The binder covers a patch of a MoaD/ThiS family protein from Bacillota, made up of a short helix, the loops around it and the end of a strand. The patch mixes small and aliphatic side chains with charged ones. The binder is a nanobody, numbered sequentially along its chain. The structures and binding effects described here, however plausible, are computed predictions rather than measurements.

Target sequence: MQVRVKPVSYLKKYLPEGEKVMVKELTAPVTVAELLALCGFPEELQPLVTVNGRRKKLDYRVADGDEILIAPPAAGG

Starting nanobody: QVQLQESGGGLVQPGGSLRLSCAASGTDLSRNGLGWYRQAPGKERELVASILSSGDIVYAESVEGRFTISRDNVKNTLYLQMNSLKPEDTAMYYCRDFITRSWGQGTQVTVSS

Computed backbone of the complex, before any changes:
Amino acid sequence: MQVRVKPVSYLKKYLPEGEKVMVKELTAPVTVAELLALCGFPEELQPLVTVNGRRKKLDYRVADGDEILIAPPAAGG
Amino acid sequence: QVQLQESGGGLVQPGGSLRLSCAASGTDLSRNGLGWYRQAPGKERELVASILSSGDIVYAESVEGRFTISRDNVKNTLYLQMNSLKPEDTAMYYCRDFITRSWGQGTQVTVSS
Repeated sequence: MQVRVKPVSYLKKYLPEGEKVMVKELTAPVTVAELLALCGFPEELQPLVTVNGRRKKLDYRVADGDEILIAPPAAGG
Repeated sequence: QVQLQESGGGLVQPGGSLRLSCAASGTDLSRNGLGWYRQAPGKERELVASILSSGDIVYAESVEGRFTISRDNVKNTLYLQMNSLKPEDTAMYYCRDFITRSWGQGTQVTVSS
């Protein structure tokens, strides 16, 4: 299965050079938390995450073909 | 409460081997994604090996072919077998449960002649 992880705003600095998204090949669903670790985001980061345009939490299990957007944490937190 | 305890670090010569262990309590490592991170002086922690909840195993390019991650679900323990160690592998090594986001206290690995 394959998922696409798209960091936005200042989080784009974690993309590989020349890439606009991270594509992850998986044998089965994983959690959002696992994807964040694989993508190399800082351990203290608490990003806003959407999957196919809907907000999800760290324990959500992704599905084949999911488009995952990672945005900076909300202000005022 | 979740507790992670790393062990197995030490001083070795280049080309040597070490096996790290991470014993867990208060969490079930078999259902969560697990990883080994390392942090060298003056550097950020980096993920070097992981077992995902899917069963997928992922290594950083710098350690692939030399390090092997494994898990013993009966002992609730994560392992990292490190072979062909290089001075660049010198770091504090940490295990992590990705769901609980818990860290252990770390075990020092020093590769020096």

## Mutant 1: positions 52 and 56

The Leu52Thr + Asp56Ser mutant is predicted to bind much more weakly than the starting design, our first running best. In the binder's CDR2, Leu52 rests against target Val30, Glu34 and Leu38, while Asp56 lies on target Leu26 and hydrogen-bonds to the backbone and side chain of Thr27. With both shortened, no reliable binding pose emerges, and either could be responsible.

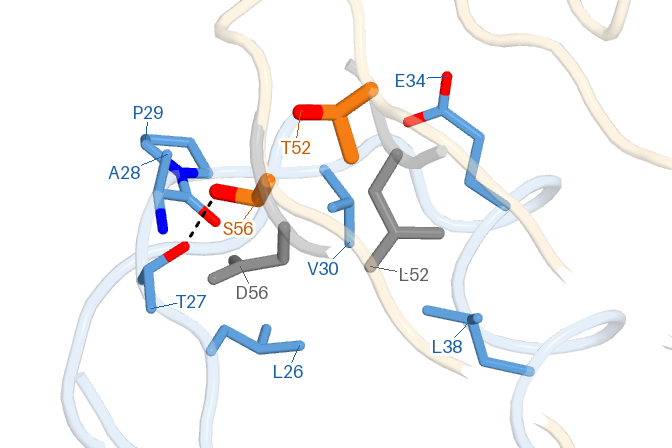
Leu52Thr + Asp56Ser near target Thr27, Val30 and Leu38, with old side chains gray, new ones orange and target residues blue. Dashes in these pictures mark polar contacts in a single prediction; some don't hold up in repeat predictions, and the text doesn't count them.

## Mutant 2: positions 33 and 50

The Gly33Arg + Ser50Phe form is expected to perform far worse than the running best. Gly33 in CDR1 only grazes target Glu34, and Ser50 in CDR2 only grazes target Leu38. Arginine and phenylalanine look like natural partners for those residues, but the complex becomes uncertain, perhaps for lack of room.

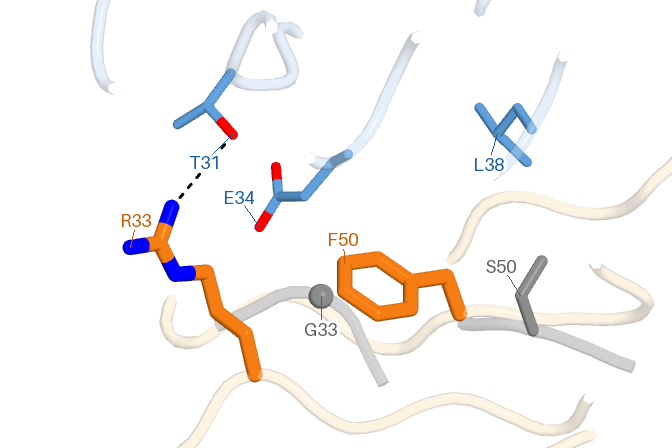
Gly33Arg + Ser50Phe beside target Glu34 and Leu38.

## Mutant 3: positions 53 and 101

For predicted binding, Ser53Trp + Arg101Asp is severely detrimental. Ser53 in CDR2 hydrogen-bonds to target Glu34 and Arg61, and Arg101 in CDR3 to the backbone of target Glu43. The mutant has no credible docking: tryptophan may crowd a polar site, and aspartate brings negative charge toward an acidic loop.

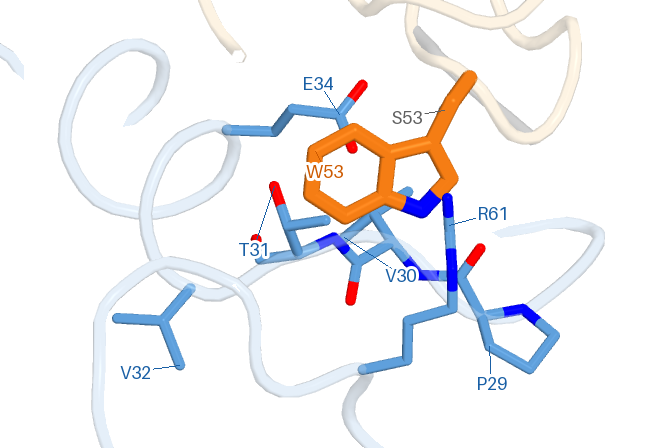
Ser53Trp with target Val30, Glu34 and Arg61.

## Mutant 4: positions 58 and 99

Our model suggests that Val58Ser + Ile99Asp greatly enhances recognition of the target. In CDR2, Val58 sits against target Leu38, which serine scarcely reaches. In CDR3, Ile99 simply leans on target Thr31, whereas aspartate hydrogen-bonds to it and touches target Glu34, despite their like charges. Binder Arg101 also gains contact with target Leu58, while binder Leu52 leaves target Leu38.

The new hydrogen bond is an attractive explanation, but neither mutation is tested alone. Both are carried forward.

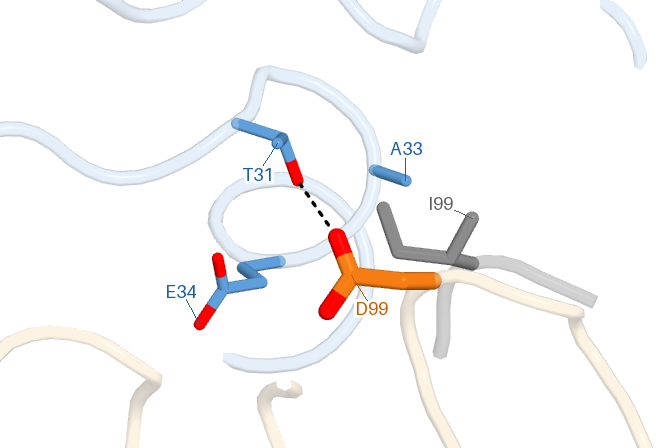
Ile99Asp with target Thr31, Ala33 and Glu34.

## Mutant 5: positions 29 and 57

Leu29Ile + Ile57Lys seems to help predicted binding. Neither position, in CDR1 and CDR2 respectively, touches the target consistently before or after. Elsewhere, the backbone of binder Arg31 gains a hydrogen bond to target Arg61, framework Arg45 forms a salt bridge with target Glu43, and binder Arg101 loses its contact with target Leu58. The effect is presumably indirect, and both mutations join the running best.

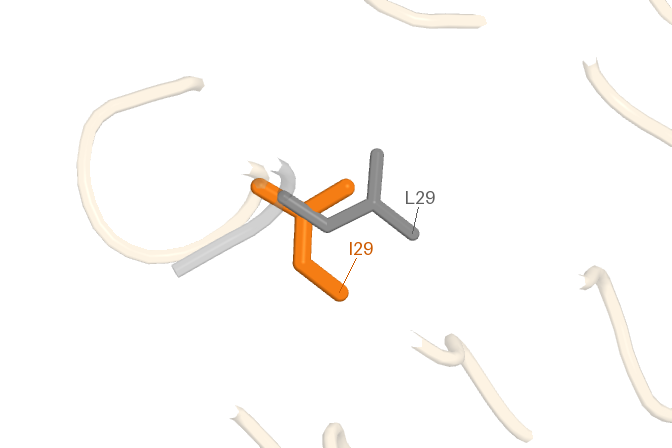
Leu29Ile, with no target residue close enough to draw.

## Mutant 6: positions 52 and 101

In silico, the affinity of Leu52Asn + Arg101His falls far below that of the running best. Binder Leu52 now rests on target Val30, and binder Arg101 hydrogen-bonds to the backbone of target Glu43 and Leu45. Asparagine is a polar partner for valine, and histidine lacks arginine's reach. Either might explain why no dependable pose is found.

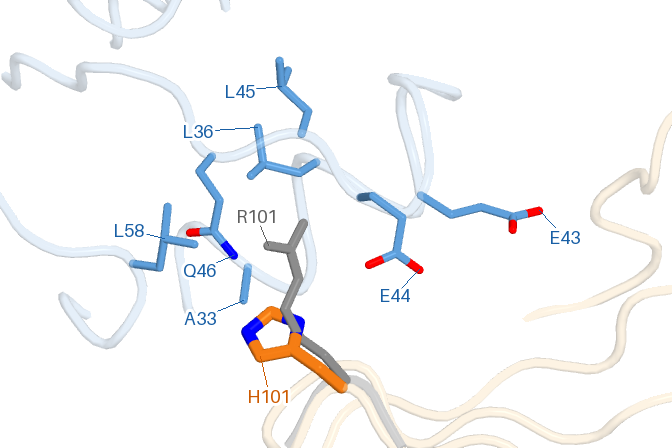
Arg101His with target Glu43, Glu44 and Leu45.

## Mutant 7: positions 53 and 101

The Ser53Gly + Arg101Ser mutant is predicted to bind far more weakly than the running best. Glycine removes the hydroxyl that serves target Glu34 and Arg61, and serine at 101 is probably too short to reach the target backbone. The binder's placement becomes uncertain, and the two effects cannot be separated.

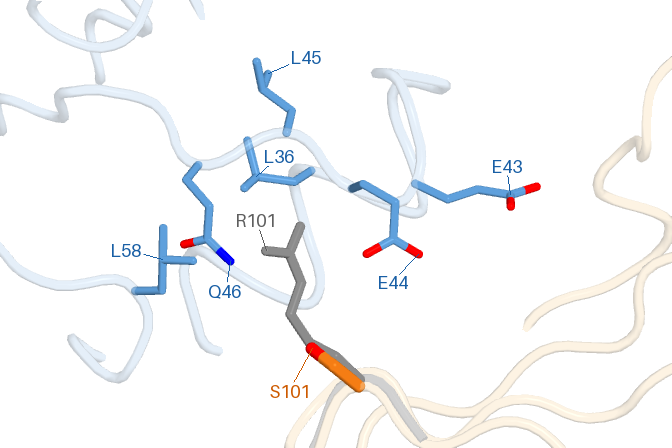
Arg101Ser with target Glu43, Leu45 and Leu58.

## Mutant 8: position 96

The Arg96Ser form performs worse than the running best in the model. Arg96 in CDR3 lies against target Glu43 and hydrogen-bonds to its backbone, while serine only brushes it. Binder Arg45 also loses its salt bridge to that glutamate, suggesting that the two arginines hold the acidic loop together.

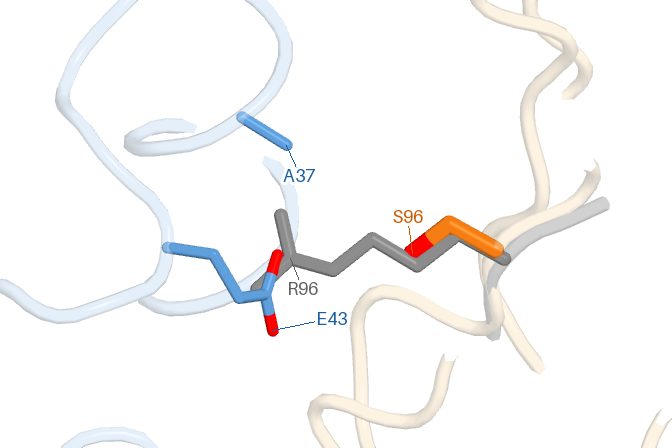
Arg96Ser with target Ala37 and Glu43.

## Mutant 9: position 101

For predicted binding, Arg101Thr is highly detrimental. Replacing the binder residue that bonds to the backbone of target Glu43 and Leu45 is enough by itself to leave no convincing pose. Arginine's long, positive, hydrogen-donating side chain probably suits the carbonyls there, which fits the results with aspartate, histidine and serine.

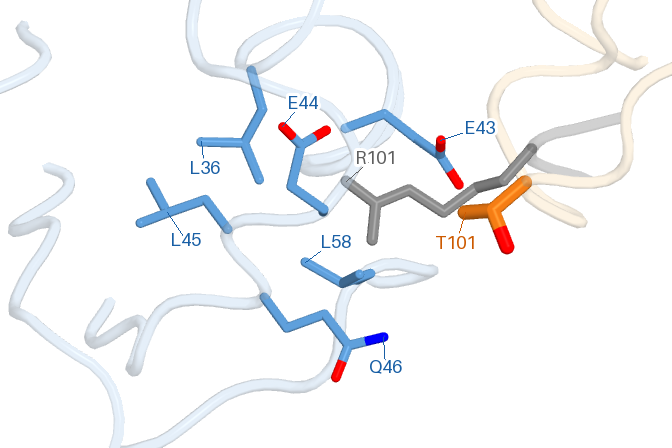
Arg101Thr with target Glu43, Glu44 and Leu45.

## Mutant 10: position 56

Our model suggests that Asp56Pro badly hinders recognition of the target, with no trustworthy complex. Proline's side chain cannot make aspartate's hydrogen bonds to target Thr27, and its ring may also distort CDR2.

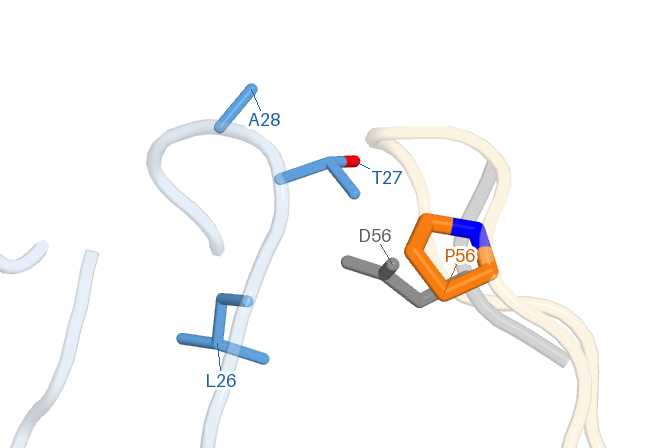
Asp56Pro with target Leu26, Thr27 and Ala28.

## Mutant 11: positions 52 and 54

Leu52Tyr + Ser54Trp seems to hurt predicted binding greatly. In CDR2, Leu52 and Ser54 fit against target Val30 and Ala28, respectively. With two aromatic rings in their place the binder finds no settled position, possibly because the loop lies too close to the target to accommodate them.

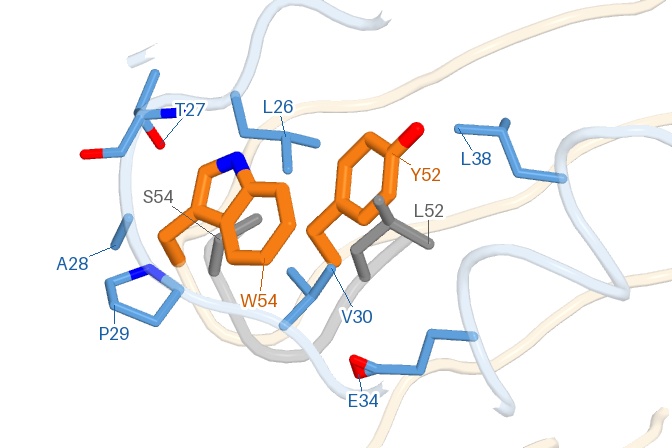
Leu52Tyr + Ser54Trp with target Ala28, Pro29 and Val30.

## Mutant 12: positions 54 and 56

In silico, the affinity of Ser54Ala + Asp56Asn drops steeply from that of the running best. The binder gives up a hydroxyl beside target Ala28 and a negative charge beside target Thr27. Both mutations are conservative, yet the pose becomes unreliable, and this pair alone cannot show which matters.

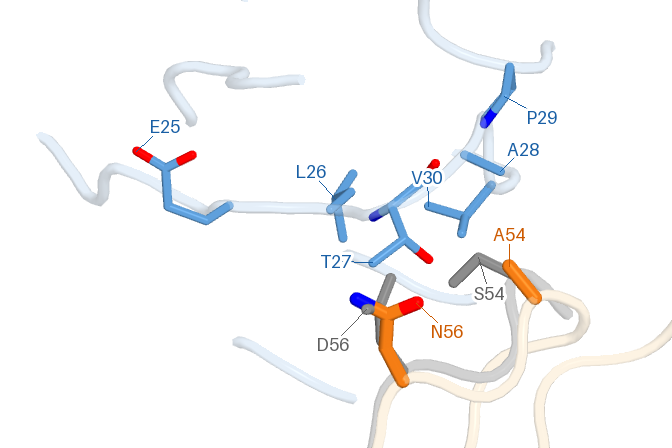
Ser54Ala + Asp56Asn with target Leu26, Thr27 and Ala28.

## Mutant 13: positions 32 and 53

Predicted binding of the Asn32Arg + Ser53Tyr mutant is much weaker than that of the running best. Asn32 in CDR1 makes only slight contact with target Glu34, while binder Ser53 bonds to both Glu34 and Arg61. No clear docking survives, perhaps because the larger side chains disrupt this compact network.

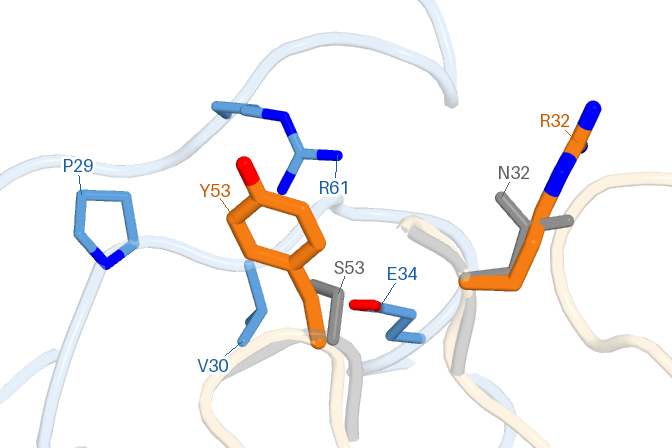
Asn32Arg + Ser53Tyr with target Glu34 and Arg61.

## Mutant 14: position 56

The Asp56Asn form is expected to perform far worse than the running best, again without a dependable pose. This mutation alone could therefore account for mutant 12. Asparagine matches aspartate in size, so the bonds to target Thr27 probably depend on the carboxylate, with its charge and two accepting oxygens.

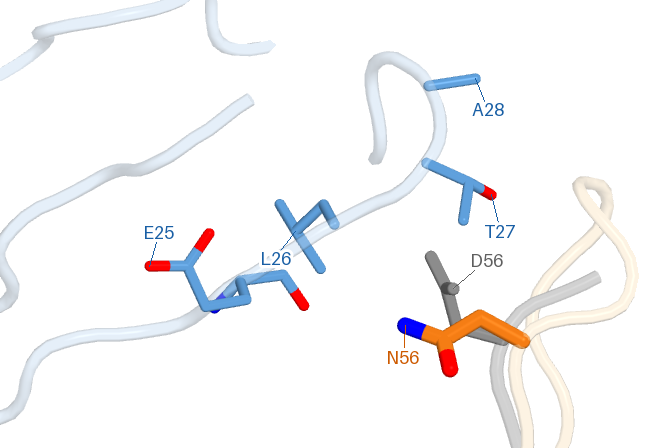
Asp56Asn with target Leu26, Thr27 and Ala28.

## Mutant 15: positions 54 and 98

For predicted binding, Ser54Thr + Phe98Ala is strongly detrimental. Threonine adds a branch where binder Ser54 meets target Ala28, and alanine removes the CDR3 ring that covers target Glu34 and Ala37. Crowding, lost packing or both may explain the uncertain complex.

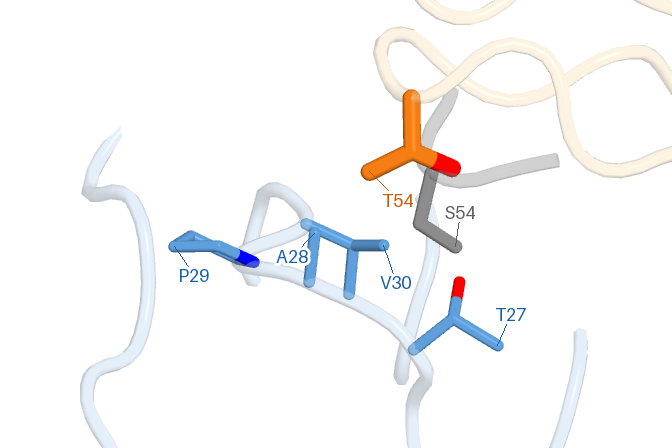
Ser54Thr with target Thr27, Ala28 and Pro29.

## Mutant 16: position 56

Our model suggests that Asp56Glu greatly hinders recognition of the target. Glutamate does keep a pose and the hydrogen bonds to target Thr27, but it no longer rests on target Leu26. Binder Ser54 leaves target Ala28 and binder Arg31 loses its bond to target Arg61, although binder Leu52 regains target Leu38. The extra methylene probably displaces the loop, so length appears to matter as well as charge.

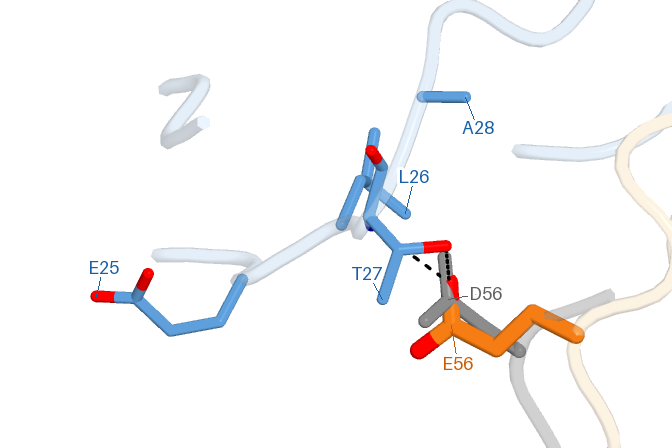
Asp56Glu with target Leu26, Thr27 and Ala28.

## Mutant 17: position 98

Phe98Leu seems to help predicted binding. Leucine covers target Glu34 and Ala37 just as phenylalanine does. Binder Arg45 gains packing against target Glu43, while binder Arg101 loses its bond to that residue's backbone. The contacts do not clearly explain the gain, though leucine may fit the helix more comfortably. The mutation is kept.

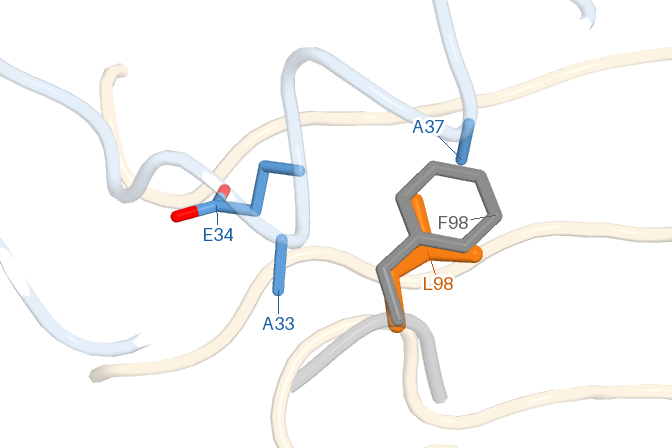
Phe98Leu with target Ala33, Glu34 and Ala37.

## What the target wants

The best design carries Leu29Ile + Ile57Lys + Val58Ser + Phe98Leu + Ile99Asp and is predicted to bind far better than the start, with a confidently modelled interface.

Final nanobody: QVQLQESGGGLVQPGGSLRLSCAASGTDISRNGLGWYRQAPGKERELVASILSSGDKSYAESVEGRFTISRDNVKNTLYLQMNSLKPEDTAMYYCRDLDTRSWGQGTQVTVSS

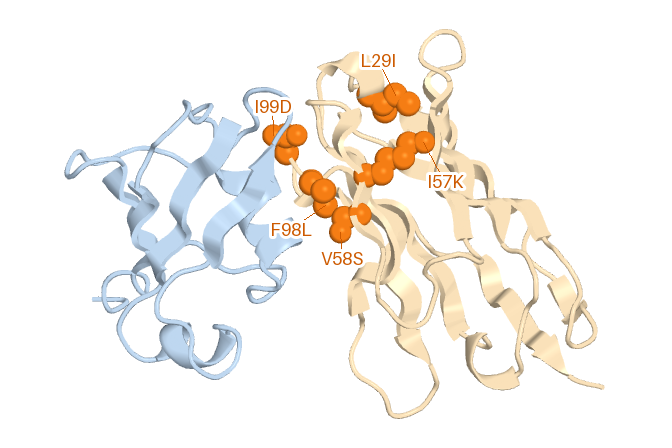
The whole final complex, with the target pale blue, the binder pale orange and side chains that differ from the start as orange spheres.

At target Thr27, the predictions favor a short carboxylate, binder Asp56, over an amide, a longer acid or proline. Along the target's Glu43 to Leu45 loop they favor long, positive side chains: binder Arg101 and Arg96 bond to the backbone, while Arg45 and Arg96 form salt bridges with target Glu43 and Glu44, respectively. Against the target helix they favor a medium-sized aliphatic residue, binder Leu98. They also favor binder Asp99, which bonds to target Thr31, though the evidence covers it only together with Ser58.

Binder Leu52 on target Val30, Ser53 between target Glu34 and Arg61, and Ser54 on target Ala28 appear best left alone, although each is changed only in double mutants. With the same caveat, the predictions argue against bulky side chains at binder positions 32, 33, 50 and 52 to 54.